Design review of a minibinder against a Rieske domain protein

The target was a Rieske (2Fe-2S) iron-sulfur domain containing protein from Oxalobacteraceae, possibly represented here by a single domain.

Target sequence: MNGILPIVAADAQASPPSPDAQGWLTLGPLAEVFGDRACRSLKLGGAQVGLFLVDGEVYAIDDICSHGNARLSEGEIDGFEVECPLHAGLFDIRSGKALSAPLTRDVRSHEIRLEEGVLYLRLVAA

Starting binder, 66 residues: GRYRLTPEEEELYERLRRIVERHIRGRSEEDQEITLFNFRARMVRAAAEGDMERFMARFYRRYLRQ

Modelled complex:
């Protein structure tokens, strides 16, 4: 019998679980986190994180473009590159590195684990 | 080494730049300048790396797709 996992059963307004002792947040099953989408924007208290599903792998970077107040998860994605919708700067989704020199600063890349179909996230401190 | 666009690539850049300019016309002068700077830098990179087909596909998706 397949039970409803906590993140899927919780409505959008429910608080996410607290991090474990090592800082890991449980996001839930891959299919439930992304549904039929290739990216998601996740608000975690004061942080906005972009999640990207590329070729079966999940990457997490800050969703707010370092150059302007725009969400990278709303930008055009091609391979491992995302284009900021405001200024057309490119970022590497895997690392958060700015690829359009010299005016763009990097964004943080966060830690992802996918274990037995369940996603876990650990935020990198600012 | 810094790559220089060929004359043909410069002509293409100018045509594409006009499309980008129309797209961003309502933004601040500063935002437009930054966007156009990044756009040229991305095209130069694509030309230098032999990646113009991918660059053009992304351009169409962003600026020409309804």
């Amino acid at each position: 019998m397949n039970g409803i996992l906590p993140i899927v059963a919780a409505d959008a307004q429910a608080s996410p679980p607290s991090p474990d002792a090592q800082g890991w947040l449980t996001l839930g099953p891959l299919a439930e986190v992304f549904g039929d989408r290739a990216c998601r924007s996740l608000k975690l208290g004061g942080a906005q994180v972009g999640l990207f599903l590329v070729d079966g792998e999940v990457y997490a970077i800050d969703d707010i473009c370092s150059h302007g107040n725009a969400r990278l998860s709303e930008g055009e994605i091609d391979g491992f590159e995302v284009e900021c919708p405001l200024h057309a700067g490119l970022f590497d989704i895997r690392s958060g590195k700015a690829l359009s020199a010299p005016l763009t600063r990097d964004v943080r890349s966060h830690e992802i684990r996918l274990e037995e179909g369940v996603l876990y996230l650990r935020l990198v401190a600012a | 080494g810094r790559y220089r666009l060929t004359p043909e690539e410069e002509e293409l850049y100018e045509r594409l730049r006009r499309i980008v300019e129309r797209h961003i016309r309502g933004r601040s002068e500063e935002d437009q300048e930054i966007t156009l700077f990044n756009f040229r830098a991305r095209m130069v990179r694509a030309a230098a790396e032999g990646d113009m087909e991918r660059f053009m596909a992304r351009f169409y998706r962003r600026y020409l797709r309804q």

The site comprised target strands bearing Glu76, Asp78, Glu81, Glu83 and Leu90, and loops bearing His67, Pro85 to His87 and Leu99 to Thr104. The binder faced it mainly with helices 2 and 3. All structures and binding effects were computed rather than measured. Each mutant was made from the running best and compared with it, and its substitutions were kept only where stated.

1. With arginine 18 to glutamate and arginine 42 to phenylalanine, the predicted interaction with the target benefited greatly. Binder position 18, in helix 1, had no steady contact before or after. In helix 2, Arg42 had formed a salt bridge with target Glu83 and touched Leu90, whereas Phe42 lay against target Gly89, Leu90, Leu99 and Ser100. Binder Phe37 and Asn38 also gained contacts with target Ser100. The ring plausibly suited this largely nonpolar patch, although neither substitution was tested alone. Both entered the running best.

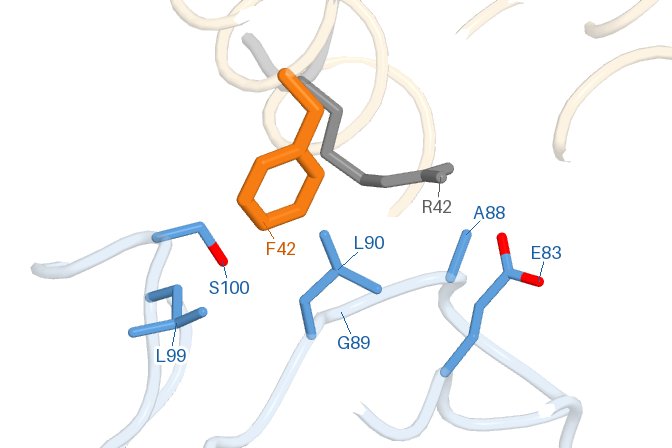
Arginine 42 to phenylalanine, with the old side chain in gray, the new one in orange, and target residues including Glu83, Leu90 and Leu99 in blue. The close-ups each come from a single predicted structure, whose polar contacts are dashed; a bond that most other predictions lack is treated as absent in the text.

2. Binding-wise, the arginine 54 to tyrosine mutant was predicted to be severely impaired. Arg54, in binder helix 3, had formed salt bridges with target Asp78 and Glu81 and a hydrogen bond to the Asp78 backbone. The mutant could not be placed reliably, perhaps because a neutral ring could not replace that charge pairing.

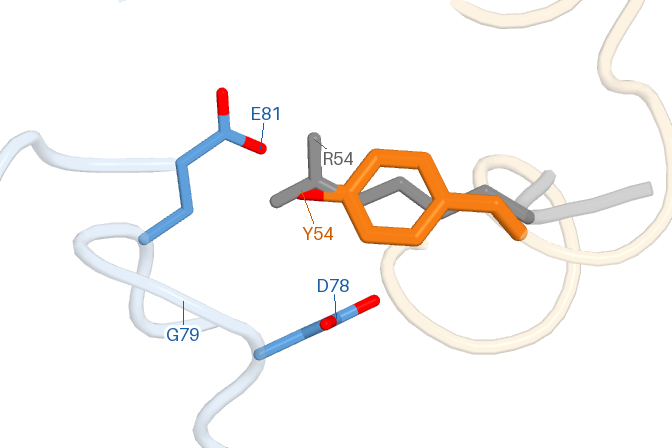
Arginine 54 to tyrosine, overlaid on the earlier pose beside target Asp78, Gly79 and Glu81.

3. What arginine 27 to threonine did was boost predicted binding. Arg27, in a binder loop, had touched target Leu86 and hydrogen-bonded to its backbone, while Thr27 made no lasting contact. Binder Asn38 and Arg62 also lost contacts, so the interface did not explain the gain. Thr27 was carried forward.

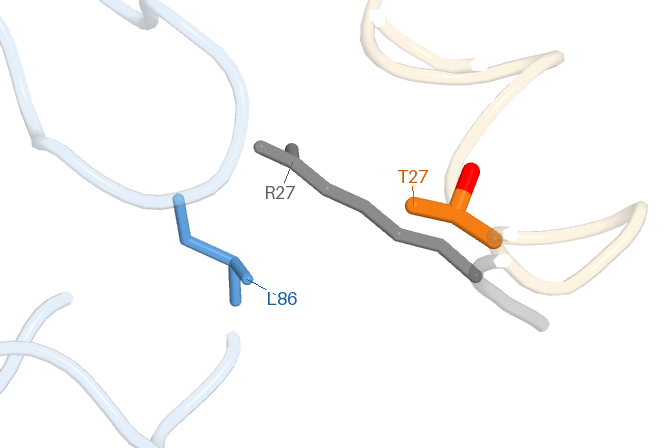
Arginine 27 to threonine, shown with target Leu86.

4. The mutant combining isoleucine 34 to alanine with methionine 43 to phenylalanine was predicted to bind less tightly than the running best. Both positions lay in binder helix 2. Ala34 still met target His67 and His87, as Ile34 had, and position 43 had no steady contact in either form. Alanine may have covered the histidine rings less fully, but the two effects were not separated.

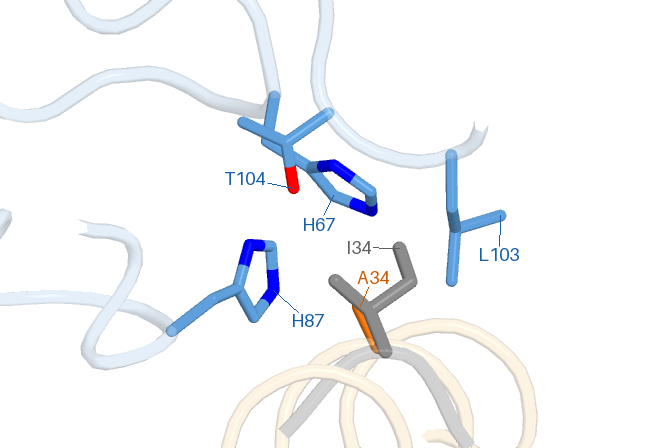
Isoleucine 34 to alanine, with target His67, His87, Leu103 and Thr104.

5. Together, phenylalanine 42 to tryptophan and arginine 45 to tyrosine pushed predicted binding sharply downward. Binder Trp42 kept target Leu90 but exchanged Gly89, Leu99 and Ser100 for Glu83 and Ala88, hydrogen-bonding to the latter's backbone. One turn along helix 2, Tyr45 touched target Leu99, and Arg45's salt bridge with target Glu81 was gone. The bulkier ring, the lost charge or both could have been responsible.

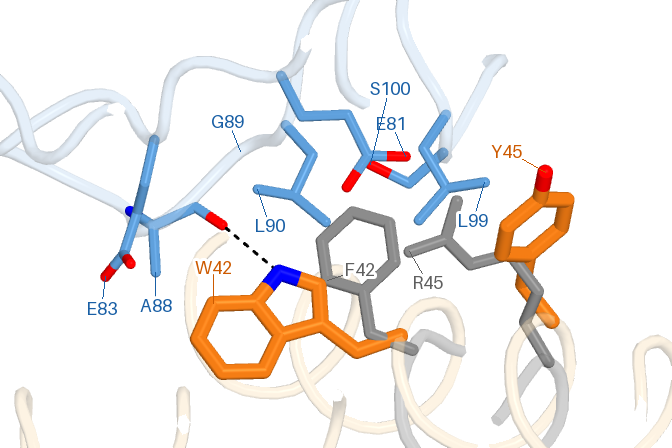
Phenylalanine 42 to tryptophan and arginine 45 to tyrosine, with target residues including Glu81, Glu83, Leu90 and Leu99.

6. With arginine 65 to methionine, the modelled interaction was essentially unaffected. This binder loop position lost its salt bridge with target Glu76 and found no other steady partner. Binder Arg61 gained a bridge to the same glutamate, which may have compensated. The running best retained Arg65.

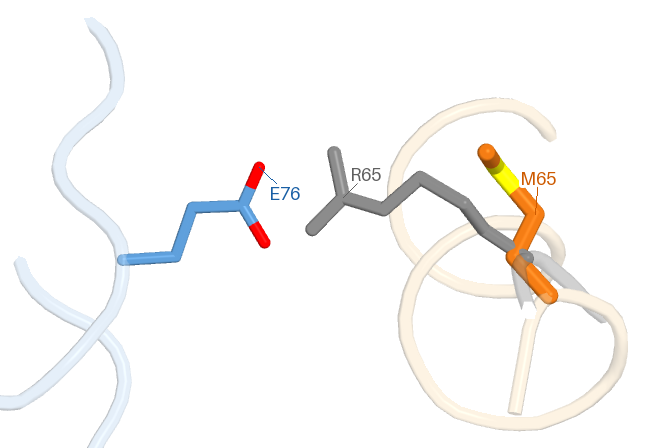
Arginine 65 to methionine, shown with target Glu76.

7. In predicted binding, the mutant carrying isoleucine 34 to alanine and phenylalanine 42 to lysine was heavily impaired. Binder Ala34 kept target His87 but lost His67. Binder Lys42 bridged to target Glu83 and hydrogen-bonded to the Ala88 backbone, but lacked the ring's contacts with Gly89 and Leu99. Binder Phe37 and Asn38 both lost target Ser100. The new polar contacts apparently could not repay these combined losses.

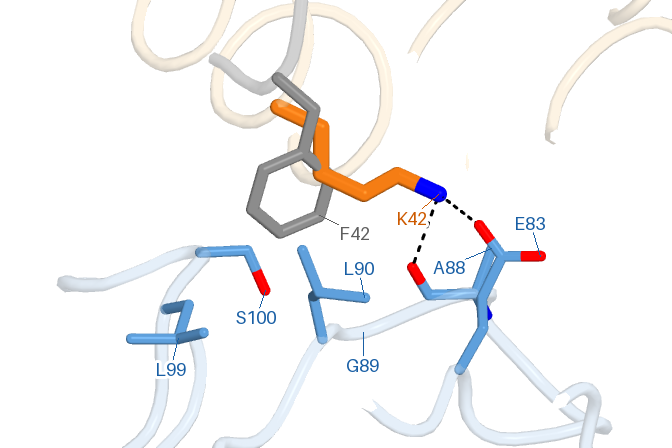
Phenylalanine 42 to lysine, with target residues including Glu83, Ala88, Leu90 and Ser100.

8. The effect of isoleucine 34 to threonine was to reduce predicted binding. Binder Thr34 touched the same target residues, His67 and His87. Threonine is branched like isoleucine but smaller and more polar, so the result suggested that the histidine rings were better served by a larger hydrocarbon surface.

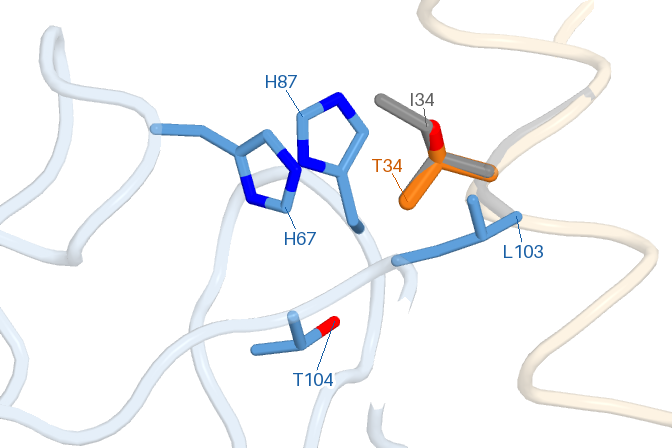
Isoleucine 34 to threonine, with target His67, His87, Leu103 and Thr104.

9. The arginine 61 to tryptophan mutant was expected to bind far less tightly than the running best. Arg61, in binder helix 3, had only grazed target Glu76 and Asp78, yet the mutant had no dependable modelled position on the target. Such light contacts did not explain so large a loss, though a bulky neutral ring may have been a poor neighbor for the acidic strand.

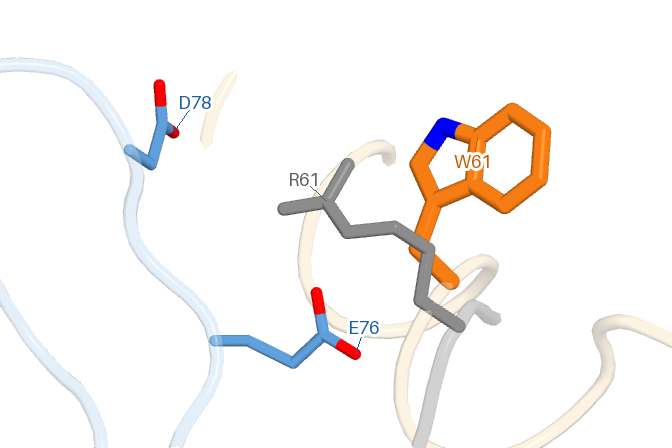
Arginine 61 to tryptophan, overlaid on the earlier pose beside target Glu76 and Asp78.

10. Changing phenylalanine 42 to leucine drove computed binding steeply downward. Binder Leu42 kept target Leu90 and Ser100 but no longer reached Gly89 or Leu99, and binder Phe37 lost target Ser100. Hydrophobicity alone seemed insufficient here, and the patch probably favored the broad, flat face of phenylalanine.

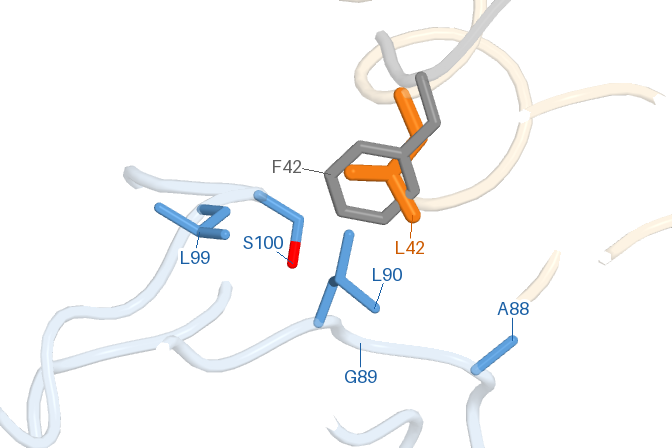
Phenylalanine 42 to leucine, with target Ala88, Gly89, Leu90, Leu99 and Ser100.

11. With threonine 35 to valine, the predicted interaction suffered. Thr35, in binder helix 2, had only brushed target Leu86 and His87, while Val35 rested against His87, and binder Asn38 gained contact with target Ala88. The added packing did not explain the decline. Valine replaces a hydroxyl with a methyl group, so polarity may have mattered.

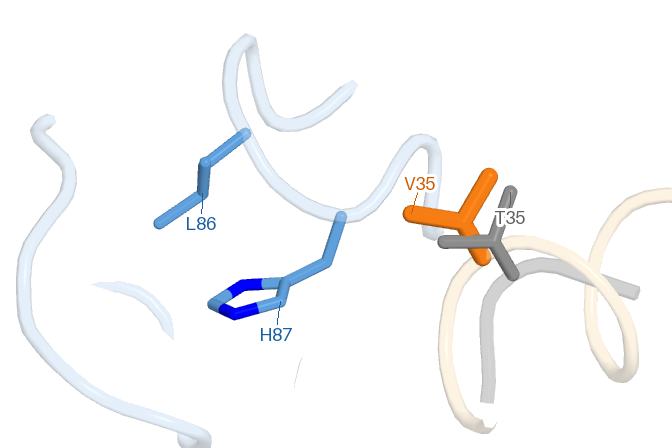
Threonine 35 to valine, shown with target Leu86 and His87.

12. Binding-wise, the arginine 45 to tyrosine mutant was modelled as strongly impaired. Binder Arg45's salt bridge with target Glu81 disappeared, and Tyr45 made no consistent contact. This isolated one substitution from mutant 5 and showed that it was costly by itself, probably because the glutamate lost a positively charged partner.

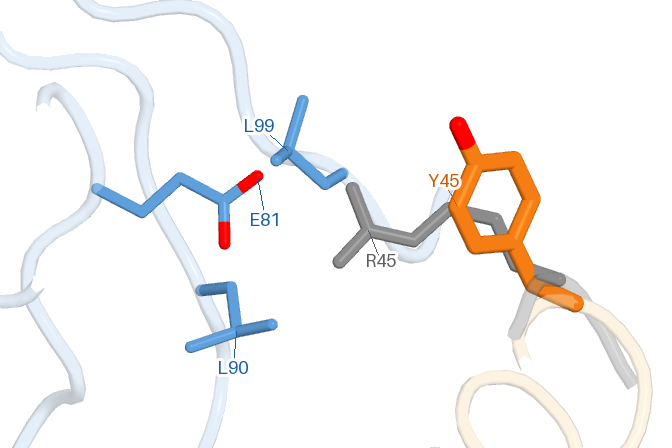
Arginine 45 to tyrosine, with target Glu81, Leu90 and Leu99.

13. What asparagine 38 to tyrosine and arginine 45 to methionine did together was greatly reduce predicted binding. In binder helix 2, Asn38 had hydrogen-bonded to target Ser100 and the His87 backbone, and Arg45 had paired with target Glu81. No trustworthy arrangement emerged for the mutant. Crowding by tyrosine and loss of charge were both plausible causes, but could not be told apart.

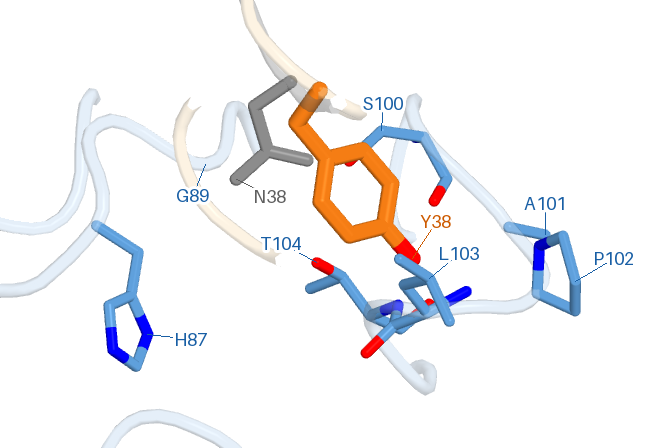
Asparagine 38 to tyrosine, overlaid on the earlier pose among target residues including His87, Ser100 and Thr104.

14. The mutant with methionine 43 to phenylalanine and valine 44 to glutamate was predicted to bind more tightly than the running best. Neither position in binder helix 2 contacted the target steadily, before or after, so direct contacts offered no explanation. An effect on the binder's own helices was possible. Phe43 had also appeared in mutant 4, but neither substitution was tested alone. Both were carried forward.

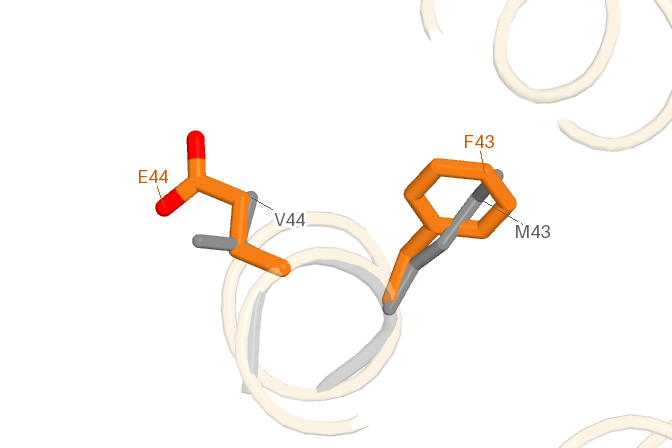
Methionine 43 to phenylalanine and valine 44 to glutamate, with no target residue near enough to be drawn.

15. Combining isoleucine 34 to leucine with arginine 62 to valine pushed predicted binding far downward. Binder Ile34 had rested on target His67 and His87. Arg62, in binder helix 3, had bridged to target Glu83, hydrogen-bonded to the Cys84 and Pro85 backbone and touched Ala88. The mutant's placement was uncertain. Valine's side chain could supply none of those polar bonds, though leucine's different shape may also have contributed.

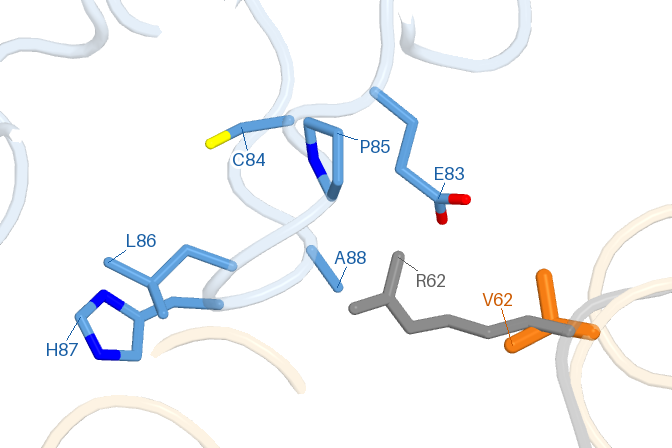
Arginine 62 to valine, overlaid on the earlier pose beside target Glu83 through Ala88.

16. With aspartate 31 to asparagine, the computed interaction suffered badly. Asp31, in binder helix 2, had lain against target His87 and hydrogen-bonded to it, whereas Asn31 only skimmed target Leu86 and His87. Since the two side chains are nearly the same size, the charged carboxylate was probably the better hydrogen-bond acceptor for this histidine.

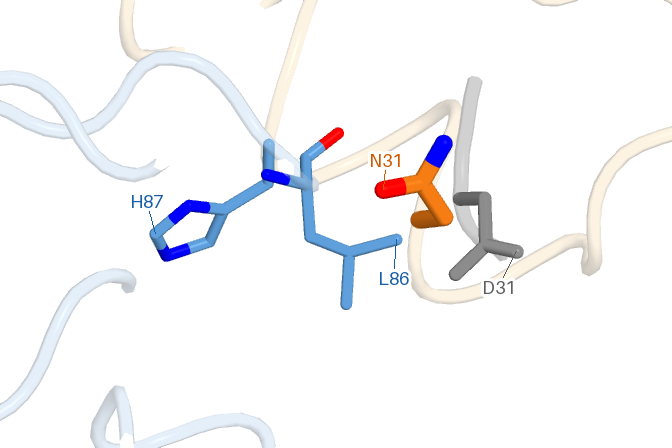
Aspartate 31 to asparagine, shown with target Leu86 and His87.

17. In modelled binding, the arginine 62 to methionine mutant was greatly impaired. Binder Arg62 had tied together target Glu83 and the backbone of Cys84 and Pro85, and with methionine no reliable complex emerged. Methionine offers length without charge or side-chain hydrogen-bond donors, which pointed to arginine's guanidinium group as the important part, consistent with mutant 15.

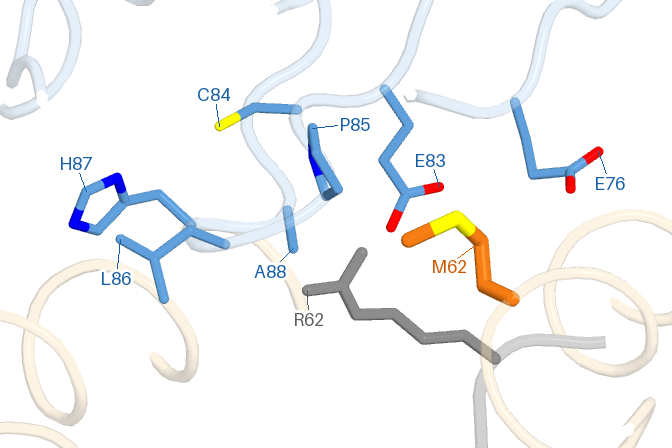
Arginine 62 to methionine, overlaid on the earlier pose with target residues including Glu83, Cys84, Pro85 and Ala88.

18. The effect of arginine 58 to lysine was to cut predicted binding sharply. Arg58, in binder helix 3, had bridged target Asp78 and Glu81 while touching Leu90, and Lys58 kept only the Asp78 bridge. Binder Arg54 also lost its packing and backbone hydrogen bond with target Asp78. Positive charge alone seemed insufficient, likely because arginine's wider head could span two carboxylates.

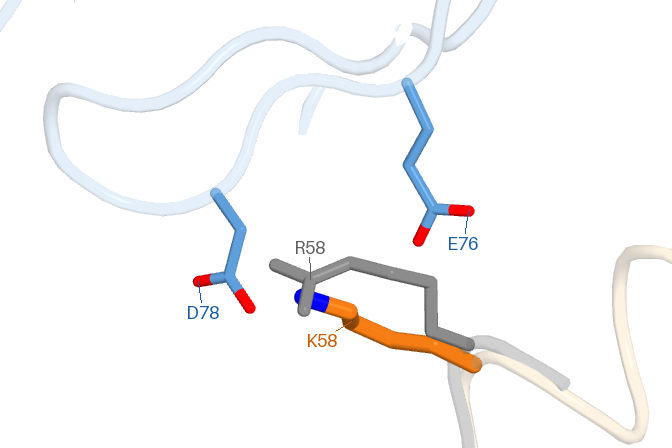
Arginine 58 to lysine, with the old binder overlaid on the new pose beside target Glu76 and Asp78.

19. The asparagine 38 to threonine mutant was predicted to bind much less tightly than the running best. Binder Asn38 had by then been hydrogen-bonding to target Thr104 as well as Ser100 and the His87 backbone. Thr38 merely touched target Pro102, and binder Phe37 lost target Ser100, Pro102 and Leu103. The shorter side chain probably could not link the two target loops as the amide had.

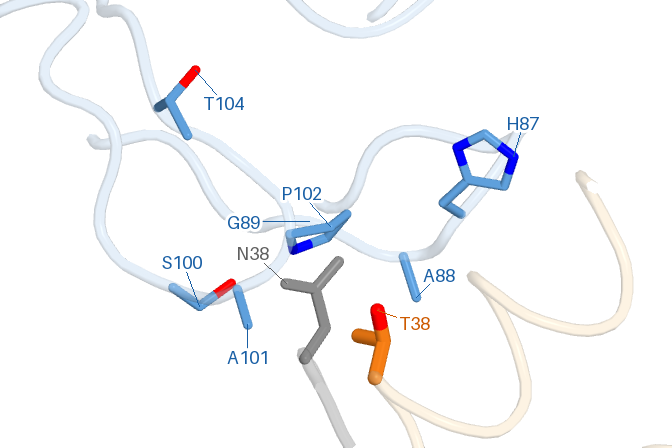
Asparagine 38 to threonine, with target residues including His87, Ser100, Pro102 and Thr104.

The best design overall was mutant 14, with a confidently modelled interface and far better predicted binding than the start. It carried arginine 18 to glutamate, arginine 27 to threonine, arginine 42 to phenylalanine, methionine 43 to phenylalanine and valine 44 to glutamate.

Final sequence: GRYRLTPEEEELYERLREIVERHIRGTSEEDQEITLFNFRAFFERAAAEGDMERFMARFYRRYLRQ

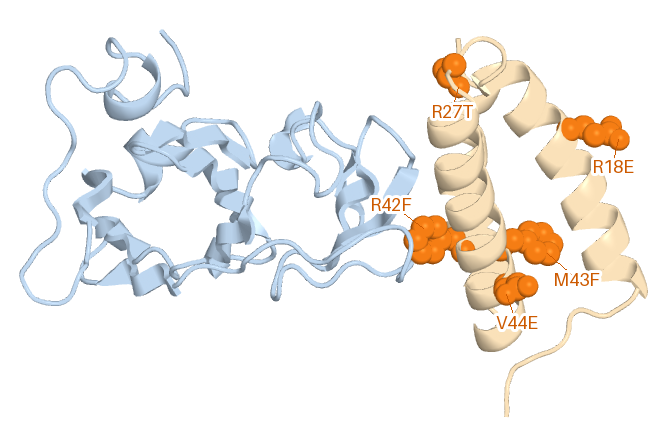
The whole final complex, with the target in pale blue, the binder in pale orange and the side chains that differ from the start as orange spheres.

Against the target's loops and nonpolar patch, the predictions favored a closely fitted helix 2. Binder Asp31 supplied a carboxylate for target His87, binder Ile34 a sizeable hydrophobic group for target His67 and His87, and binder Asn38 an amide between the loops. Binder Phe42 covered the patch around target Leu90 and Leu99. Binder Phe37 lay along target Ser100 to Leu103, although it was never varied.

Against the acidic strands, the predictions favored arginine at binder positions 45, 54, 58 and 62, pairing with target Asp78, Glu81 and Glu83. They disfavored neutral replacements at binder positions 31, 45, 54 and 62, and even lysine at 58. They also argued against threonine at 34 or 38, valine at 35, leucine at 42 and tryptophan at 61. Tryptophan and lysine at 42 fared poorly too, though each was tested only alongside another substitution.